Designing a nanobody against acyl-CoA-binding protein

The target is acyl-CoA-binding protein from a Deltaproteobacteria bacterium: MVLNDDFKSAAERVTQLPKRPPNDILLQLYALFKQSTVGDVTGDRPGFADFEGRAKFDAWNKLQGKSADEAKQEYISLVEKLEQDAAG

The starting binder is this nanobody, numbered sequentially along its chain: QVQLQESGGGLVQTGGSLRLSCKASGRTSEIESMAWSRQAPGKQREFVASILLALGITYYSGSVKGRFTVSRDNAKETVYLQMNDLKPEDSAVYYCAASDSIYYLHDLKEYKYWGRGTQVTVSS

All structures and outcomes here are computed predictions, and real binding may differ.

Problem 1. What does E32L + Y104W do to the starting binder?

Solution. The pair is predicted to weaken binding, so the starting design remains the current lead. Leucine touches target Y30 and K34 but cannot keep glutamate's salt bridge to K34. Tryptophan leaves target R20 for T15 and K19. Either loss could explain the result.

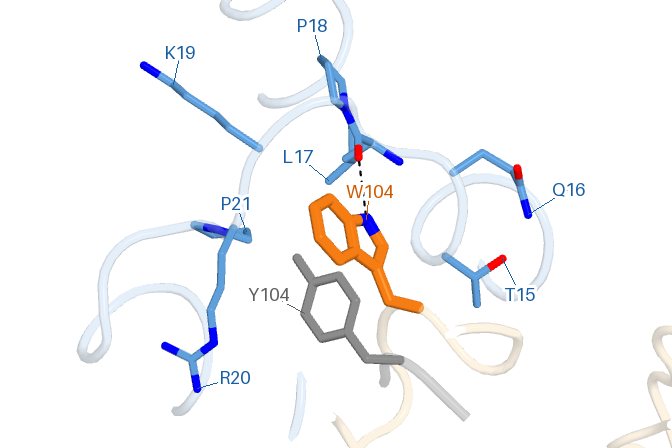
Y104W beside target T15, K19 and R20, with the old side chain gray, the new one orange and target residues blue. These views use one predicted model apiece and draw its polar contacts as dashes; a bond that most other predictions lack is treated as absent in the text.

Problem 2. How does the binder fare with A54T + I57L + Y103R?

Solution. This step is predicted to destabilize the complex greatly and is dropped. No reliable pose emerges, so only the old contacts offer clues. Binder Y103 lies against target V14, L26 and L29, a nonpolar patch that probably suits charged arginine poorly, though the other swaps may contribute.

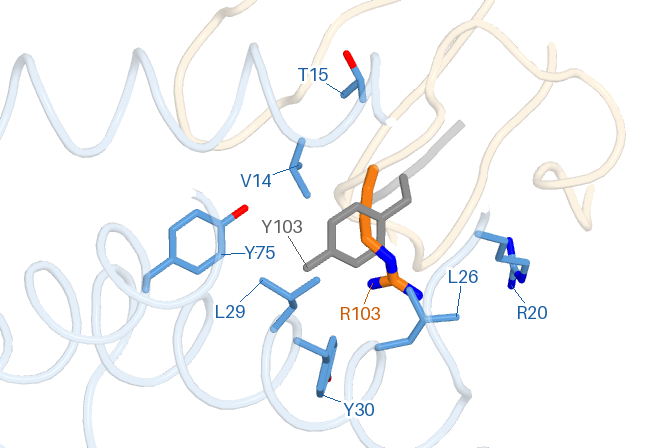
Y103R near target V14, L26 and L29.

Problem 3. What follows from Y103I + E110Y?

Solution. The pair is predicted to strengthen binding and becomes the current lead. The smaller isoleucine keeps target V14 and L26 but lets go of L29, while tyrosine trades a salt bridge with target R20 for a glancing contact. Binder Y104 gains a hydrogen bond to the backbone of R20, and binder L105 meets target T15. These neighboring gains may outweigh the losses.

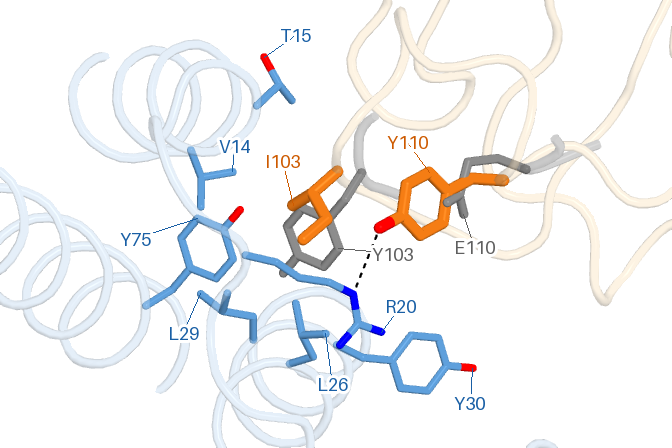
Y103I + E110Y with target V14, R20, L26 and L29.

Problem 4. What happens with D100S + I103F?

Solution. Together they are predicted to stabilize the complex, and both are kept. Binder D100 forms a salt bridge with target K56 but sits near the like charge of target E52. Neutral serine hydrogen bonds to K56, presumably without that repulsion. Phenylalanine regains target L29, while the contacts that binder Y104 and L105 just gained disappear. Neither swap can be credited alone.

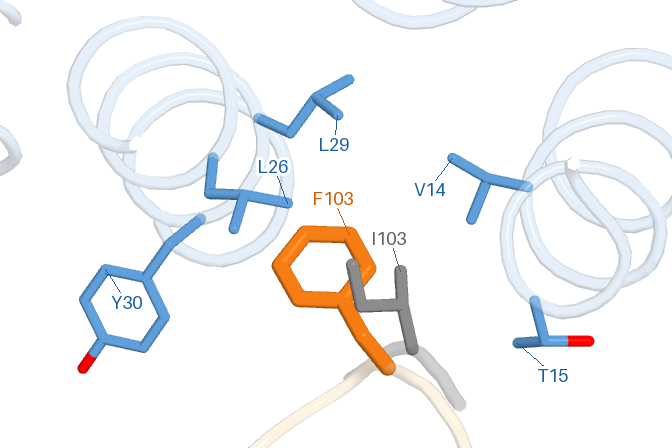
I103F beside target V14, L26 and L29.

Problem 5. How does I57L + S101L + Y104R compare with the current lead?

Solution. It is predicted to weaken binding sharply and is discarded. Binder L57 loses isoleucine's contact with target K8, and binder L101 only grazes target E52 and K56. Arginine leaves target R20, perhaps repelled by its charge, and bonds to the target backbone at T15 and P18. Binder Y59 also loses its hydrogen bond to T15, and binder F103 slips off target V14 and L29.

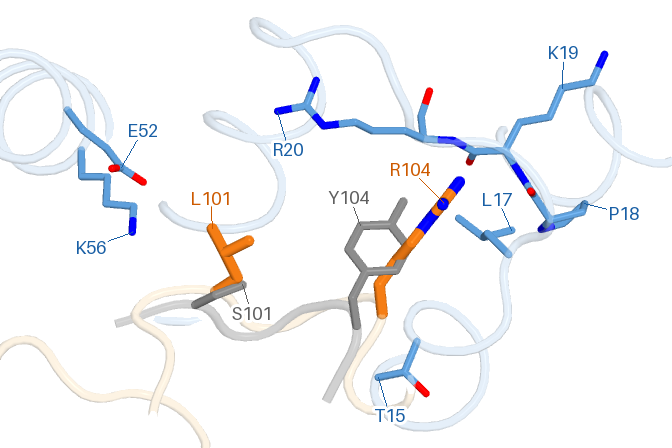
Y104R + S101L with target T15, P18, R20, E52 and K56.

Problem 6. What is the effect of E32D + S101D + F103I?

Solution. Predicted to strengthen binding, this trio becomes the current lead. The shorter binder D32 preserves the salt bridge to target K34, and binder D101, like serine, only brushes target K56. Isoleucine keeps target V14 but gives up L26 and L29. The contacts do not explain the gain, although a negative charge near K56 might help.

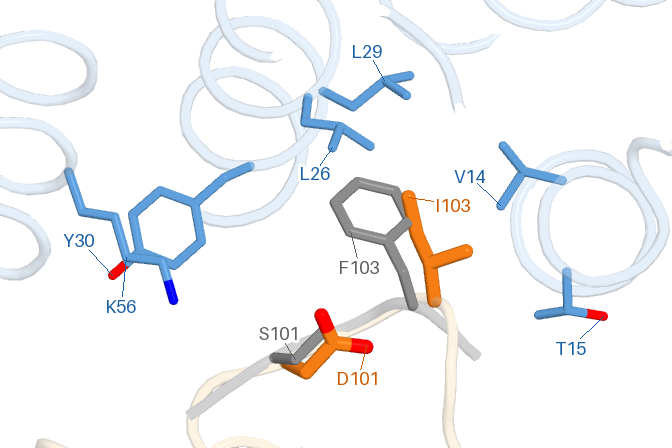
F103I + S101D with target V14, L26, L29 and K56.

Problem 7. What if S100D + D101S moves the aspartate back one position?

Solution. The move is predicted to destabilize the complex severely, so the current lead stands. Binder D100 recovers the salt bridge to target K56, but again lies close to target E52. Binder S101 hardly meets K56. Taken with step 4, this suggests that an acid at binder position 100 costs more than its salt bridge returns, though removing the charge at 101 may also matter.

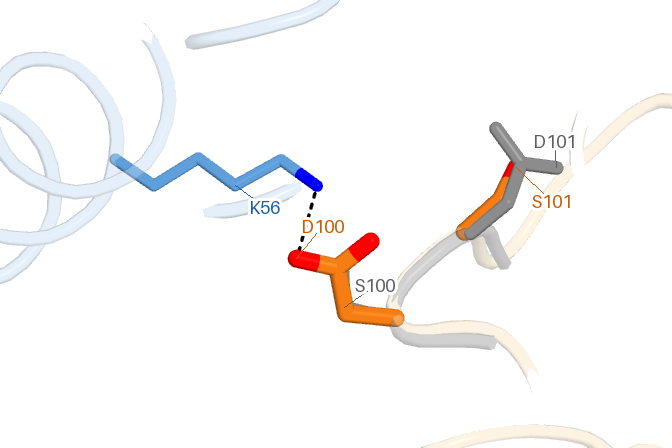
S100D + D101S beside target K56.

Problem 8. How does the complex respond to I102L + I103L?

Solution. These swaps are predicted to weaken binding and are not kept. Binder L102 adds target Y30 to the existing F33 contact, and binder L103 reaches beyond target V14 to P21, L26 and L29. Wider contact does not account for a loss. Isoleucine, which branches closer to the backbone, may hold this loop in a more suitable shape.

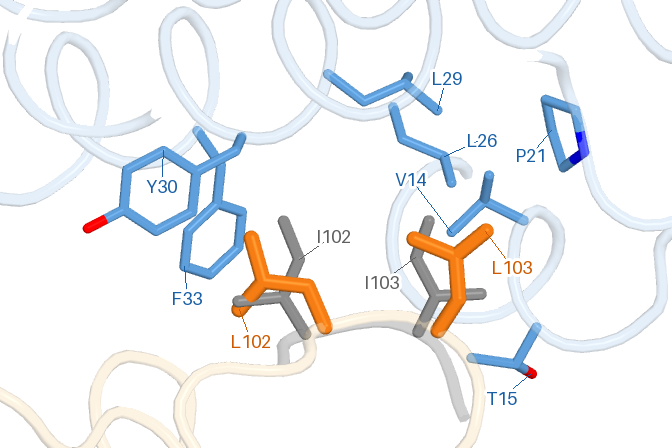
I102L + I103L among target V14, P21, L26, L29, Y30 and F33.

Problem 9. What comes of L52Q + I103L?

Solution. A large drop in binding strength is predicted, and the pair is set aside. Binder Q52 still rests on target F33, but brings a polar amide to an aromatic ring that previously met pure hydrocarbon. Binder L103 keeps target V14 and adds L29. The milder loss in step 8, which shares I103L, casts suspicion on glutamine.

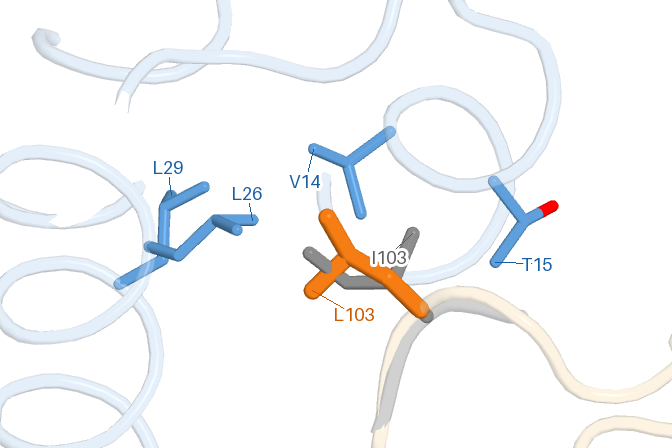
I103L near target V14, T15, L26 and L29.

Problem 10. Where does E30I + D32E leave the design?

Solution. Predicted binding is essentially unchanged, and the current lead stays. Binder position 30 makes no lasting contact as either glutamate or isoleucine. At binder position 32, both acids form the salt bridge with target K34, so side chain length seems to matter little there.

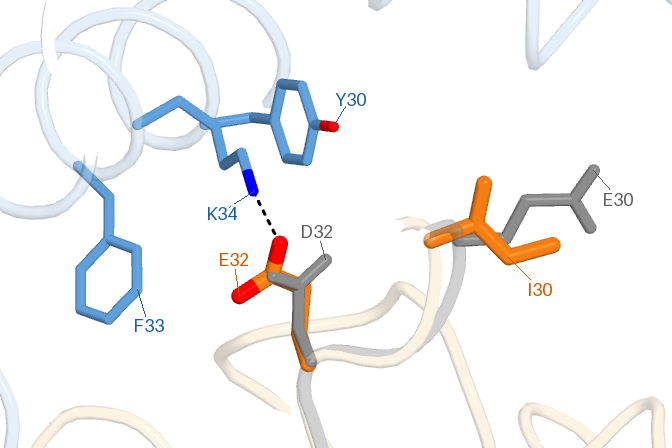
D32E + E30I with target Y30, F33 and K34.

Problem 11. What about D32E + I103L?

Solution. This combination is predicted to destabilize the complex and is dropped. Glutamate keeps the salt bridge to target K34 and leucine keeps the contact with target V14, so the contacts show no cause. Because D32E appears harmless in step 10, I103L is the likelier source of the loss.

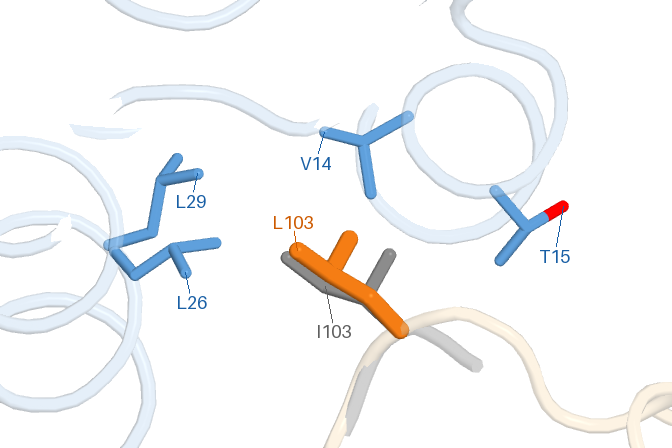
I103L beside target V14 and T15.

Problem 12. What does S29V + L55H + D101N do?

Solution. It is predicted to weaken binding greatly and is rejected, with no dependable placement of the binder. In the current lead, L55 lies against target F7 and F33, whereas binder S29 and D101 only skim the target. Polar histidine may fit those aromatic rings poorly, and asparagine also removes a charge near target K56.

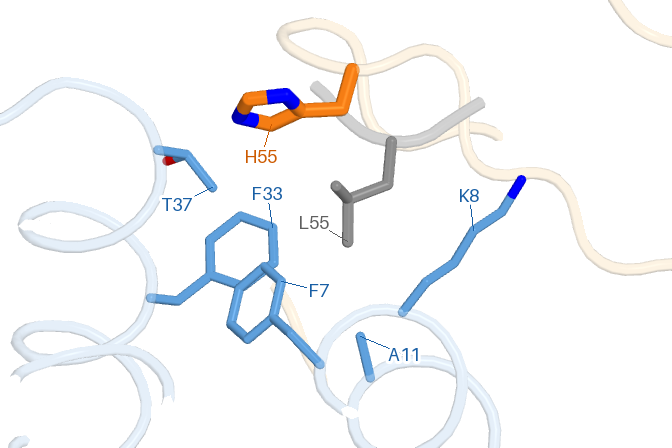
L55H near target F7 and F33.

Problem 13. How does L55V + Y104Q fare?

Solution. The complex is predicted to be far less stable, so neither swap carries forward. The shorter valine keeps target F7 and gains a backbone hydrogen bond to target K8, but no longer reaches F33. Glutamine stays against target R20, which also picks up a salt bridge from binder D101 and packing from binder Y110. These gains apparently cannot offset losing the F33 contact, the ring at binder position 104, or both.

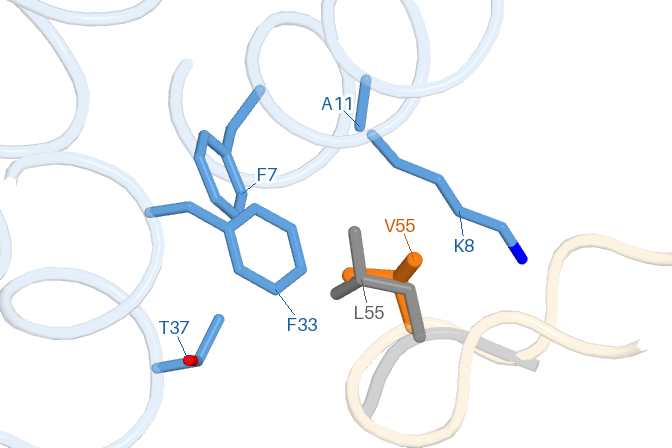
L55V with target F7, K8 and F33.

Problem 14. What results from A54P + L55N?

Solution. The pair is predicted to destabilize the complex markedly and is discarded. Its pose is too uncertain to read. Binder A54 and L55 normally cover target F7, F33 and T37. Proline may distort the loop's backbone, while asparagine offers a polar group to a largely nonpolar surface.

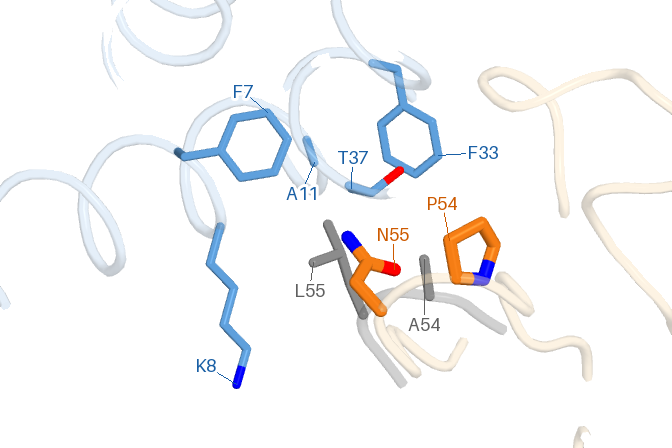
A54P + L55N beside target F7, F33 and T37.

Problem 15. What happens when the binder takes I57G + I102S?

Solution. Binding is predicted to weaken steeply, and the current lead holds. Binder I57 lies along target K8, A11 and E12, and binder I102 rests on target F33. The new contacts cannot be modelled with confidence, but glycine and serine strip nonpolar bulk from two loops at once, a plausible cause.

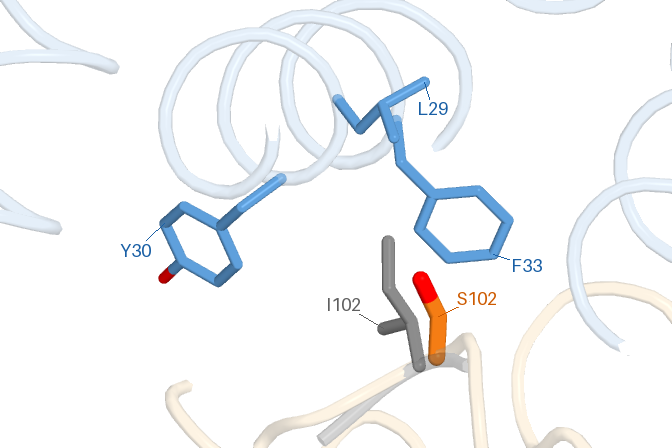
I102S near target L29, Y30 and F33.

Problem 16. How does I57V + I103K affect the complex?

Solution. It is predicted to destabilize it greatly and is not adopted. No clear binding arrangement is found. Valine shortens the side chain facing target K8, A11 and E12, and lysine puts a charge where isoleucine meets target V14. As with arginine in step 2, that patch probably disfavors charge, although both steps also alter binder I57.

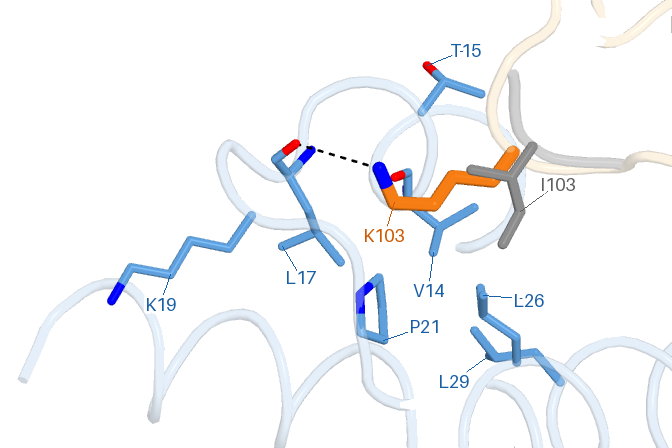
I103K with target V14, L26 and L29.

Problem 17. What is the outcome of L52Q + I102F + K109S?

Solution. The trio is predicted to weaken binding substantially and is dropped. Binder F102 spreads from target F33 onto L29, Y30 and Y75, while binder D32 loses its packing against target K34. Binder position 109 has no stable contact before or after. Binder Q52 again sits on F33, as in step 9, so its polarity is a suspect, as is crowding by the new ring.

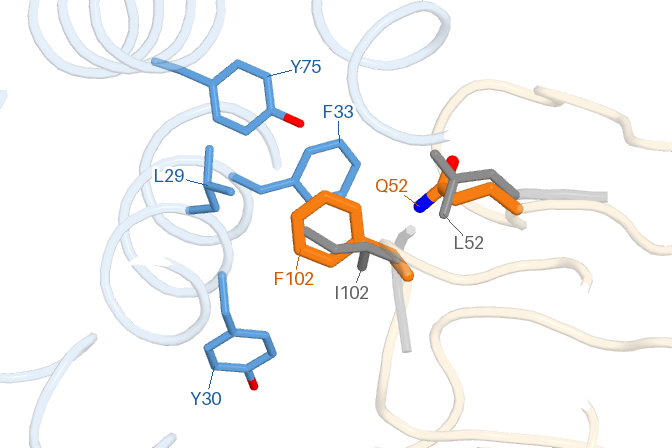
I102F + L52Q among target L29, Y30, F33 and Y75.

Problem 18. What does L52Y + L55F + Y59N bring?

Solution. These swaps are predicted to destabilize the complex severely and are not kept. Without a trustworthy pose, the cause is open. Two larger rings may crowd target F33 where the leucines fit, and asparagine may be too short to reproduce tyrosine's hydrogen bond and packing with target T15.

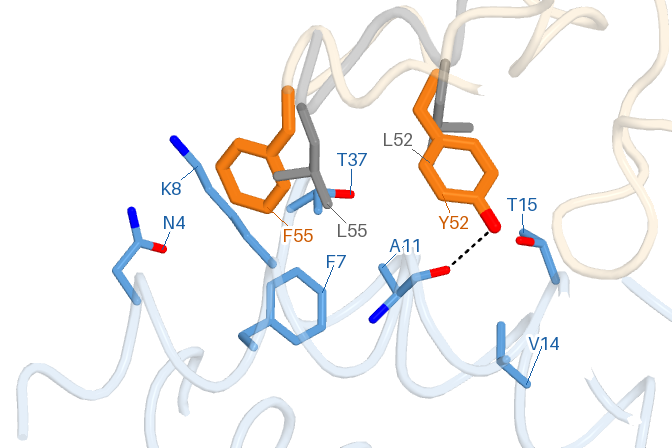
L52Y + L55F near target F7, A11, T15 and T37.

The best design overall comes from step 6. It carries E32D + D100S + S101D + Y103I + E110Y and is predicted to bind far more strongly than the start: QVQLQESGGGLVQTGGSLRLSCKASGRTSEIDSMAWSRQAPGKQREFVASILLALGITYYSGSVKGRFTVSRDNAKETVYLQMNDLKPEDSAVYYCAASSDIIYLHDLKYYKYWGRGTQVTVSS

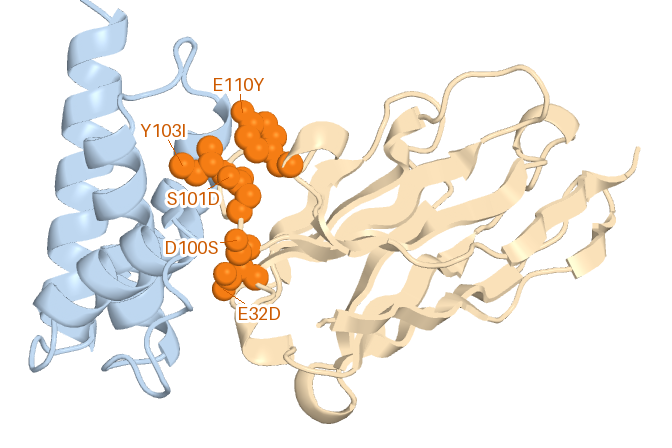
The final complex, with the target pale blue, the binder pale orange and side chains that differ from the start as orange spheres.

The predictions favor a binder that covers target F7, F33 and T37 with aliphatic side chains, supplied here by L52, A54, L55 and I102. Alongside them, binder I57 lies on the target helix bearing K8, A11 and E12, and binder Y59 hydrogen bonds to target T15. Binder position 103 suits a nonpolar residue against target V14, with isoleucine apparently preferred to leucine.

Around this core, the predictions favor either acid at binder position 32 for target K34, and a neutral hydrogen bonding residue at 100 followed by aspartate at 101 near target K56. Binder tyrosines 104 and 110 meet target R20, by packing and by a hydrogen bond respectively in the final model. Since every step combines swaps, these preferences are inferences. They argue against polar or charged residues in the nonpolar core, against shrinking or enlarging the side chains around target F33, and against placing an acid beside target E52.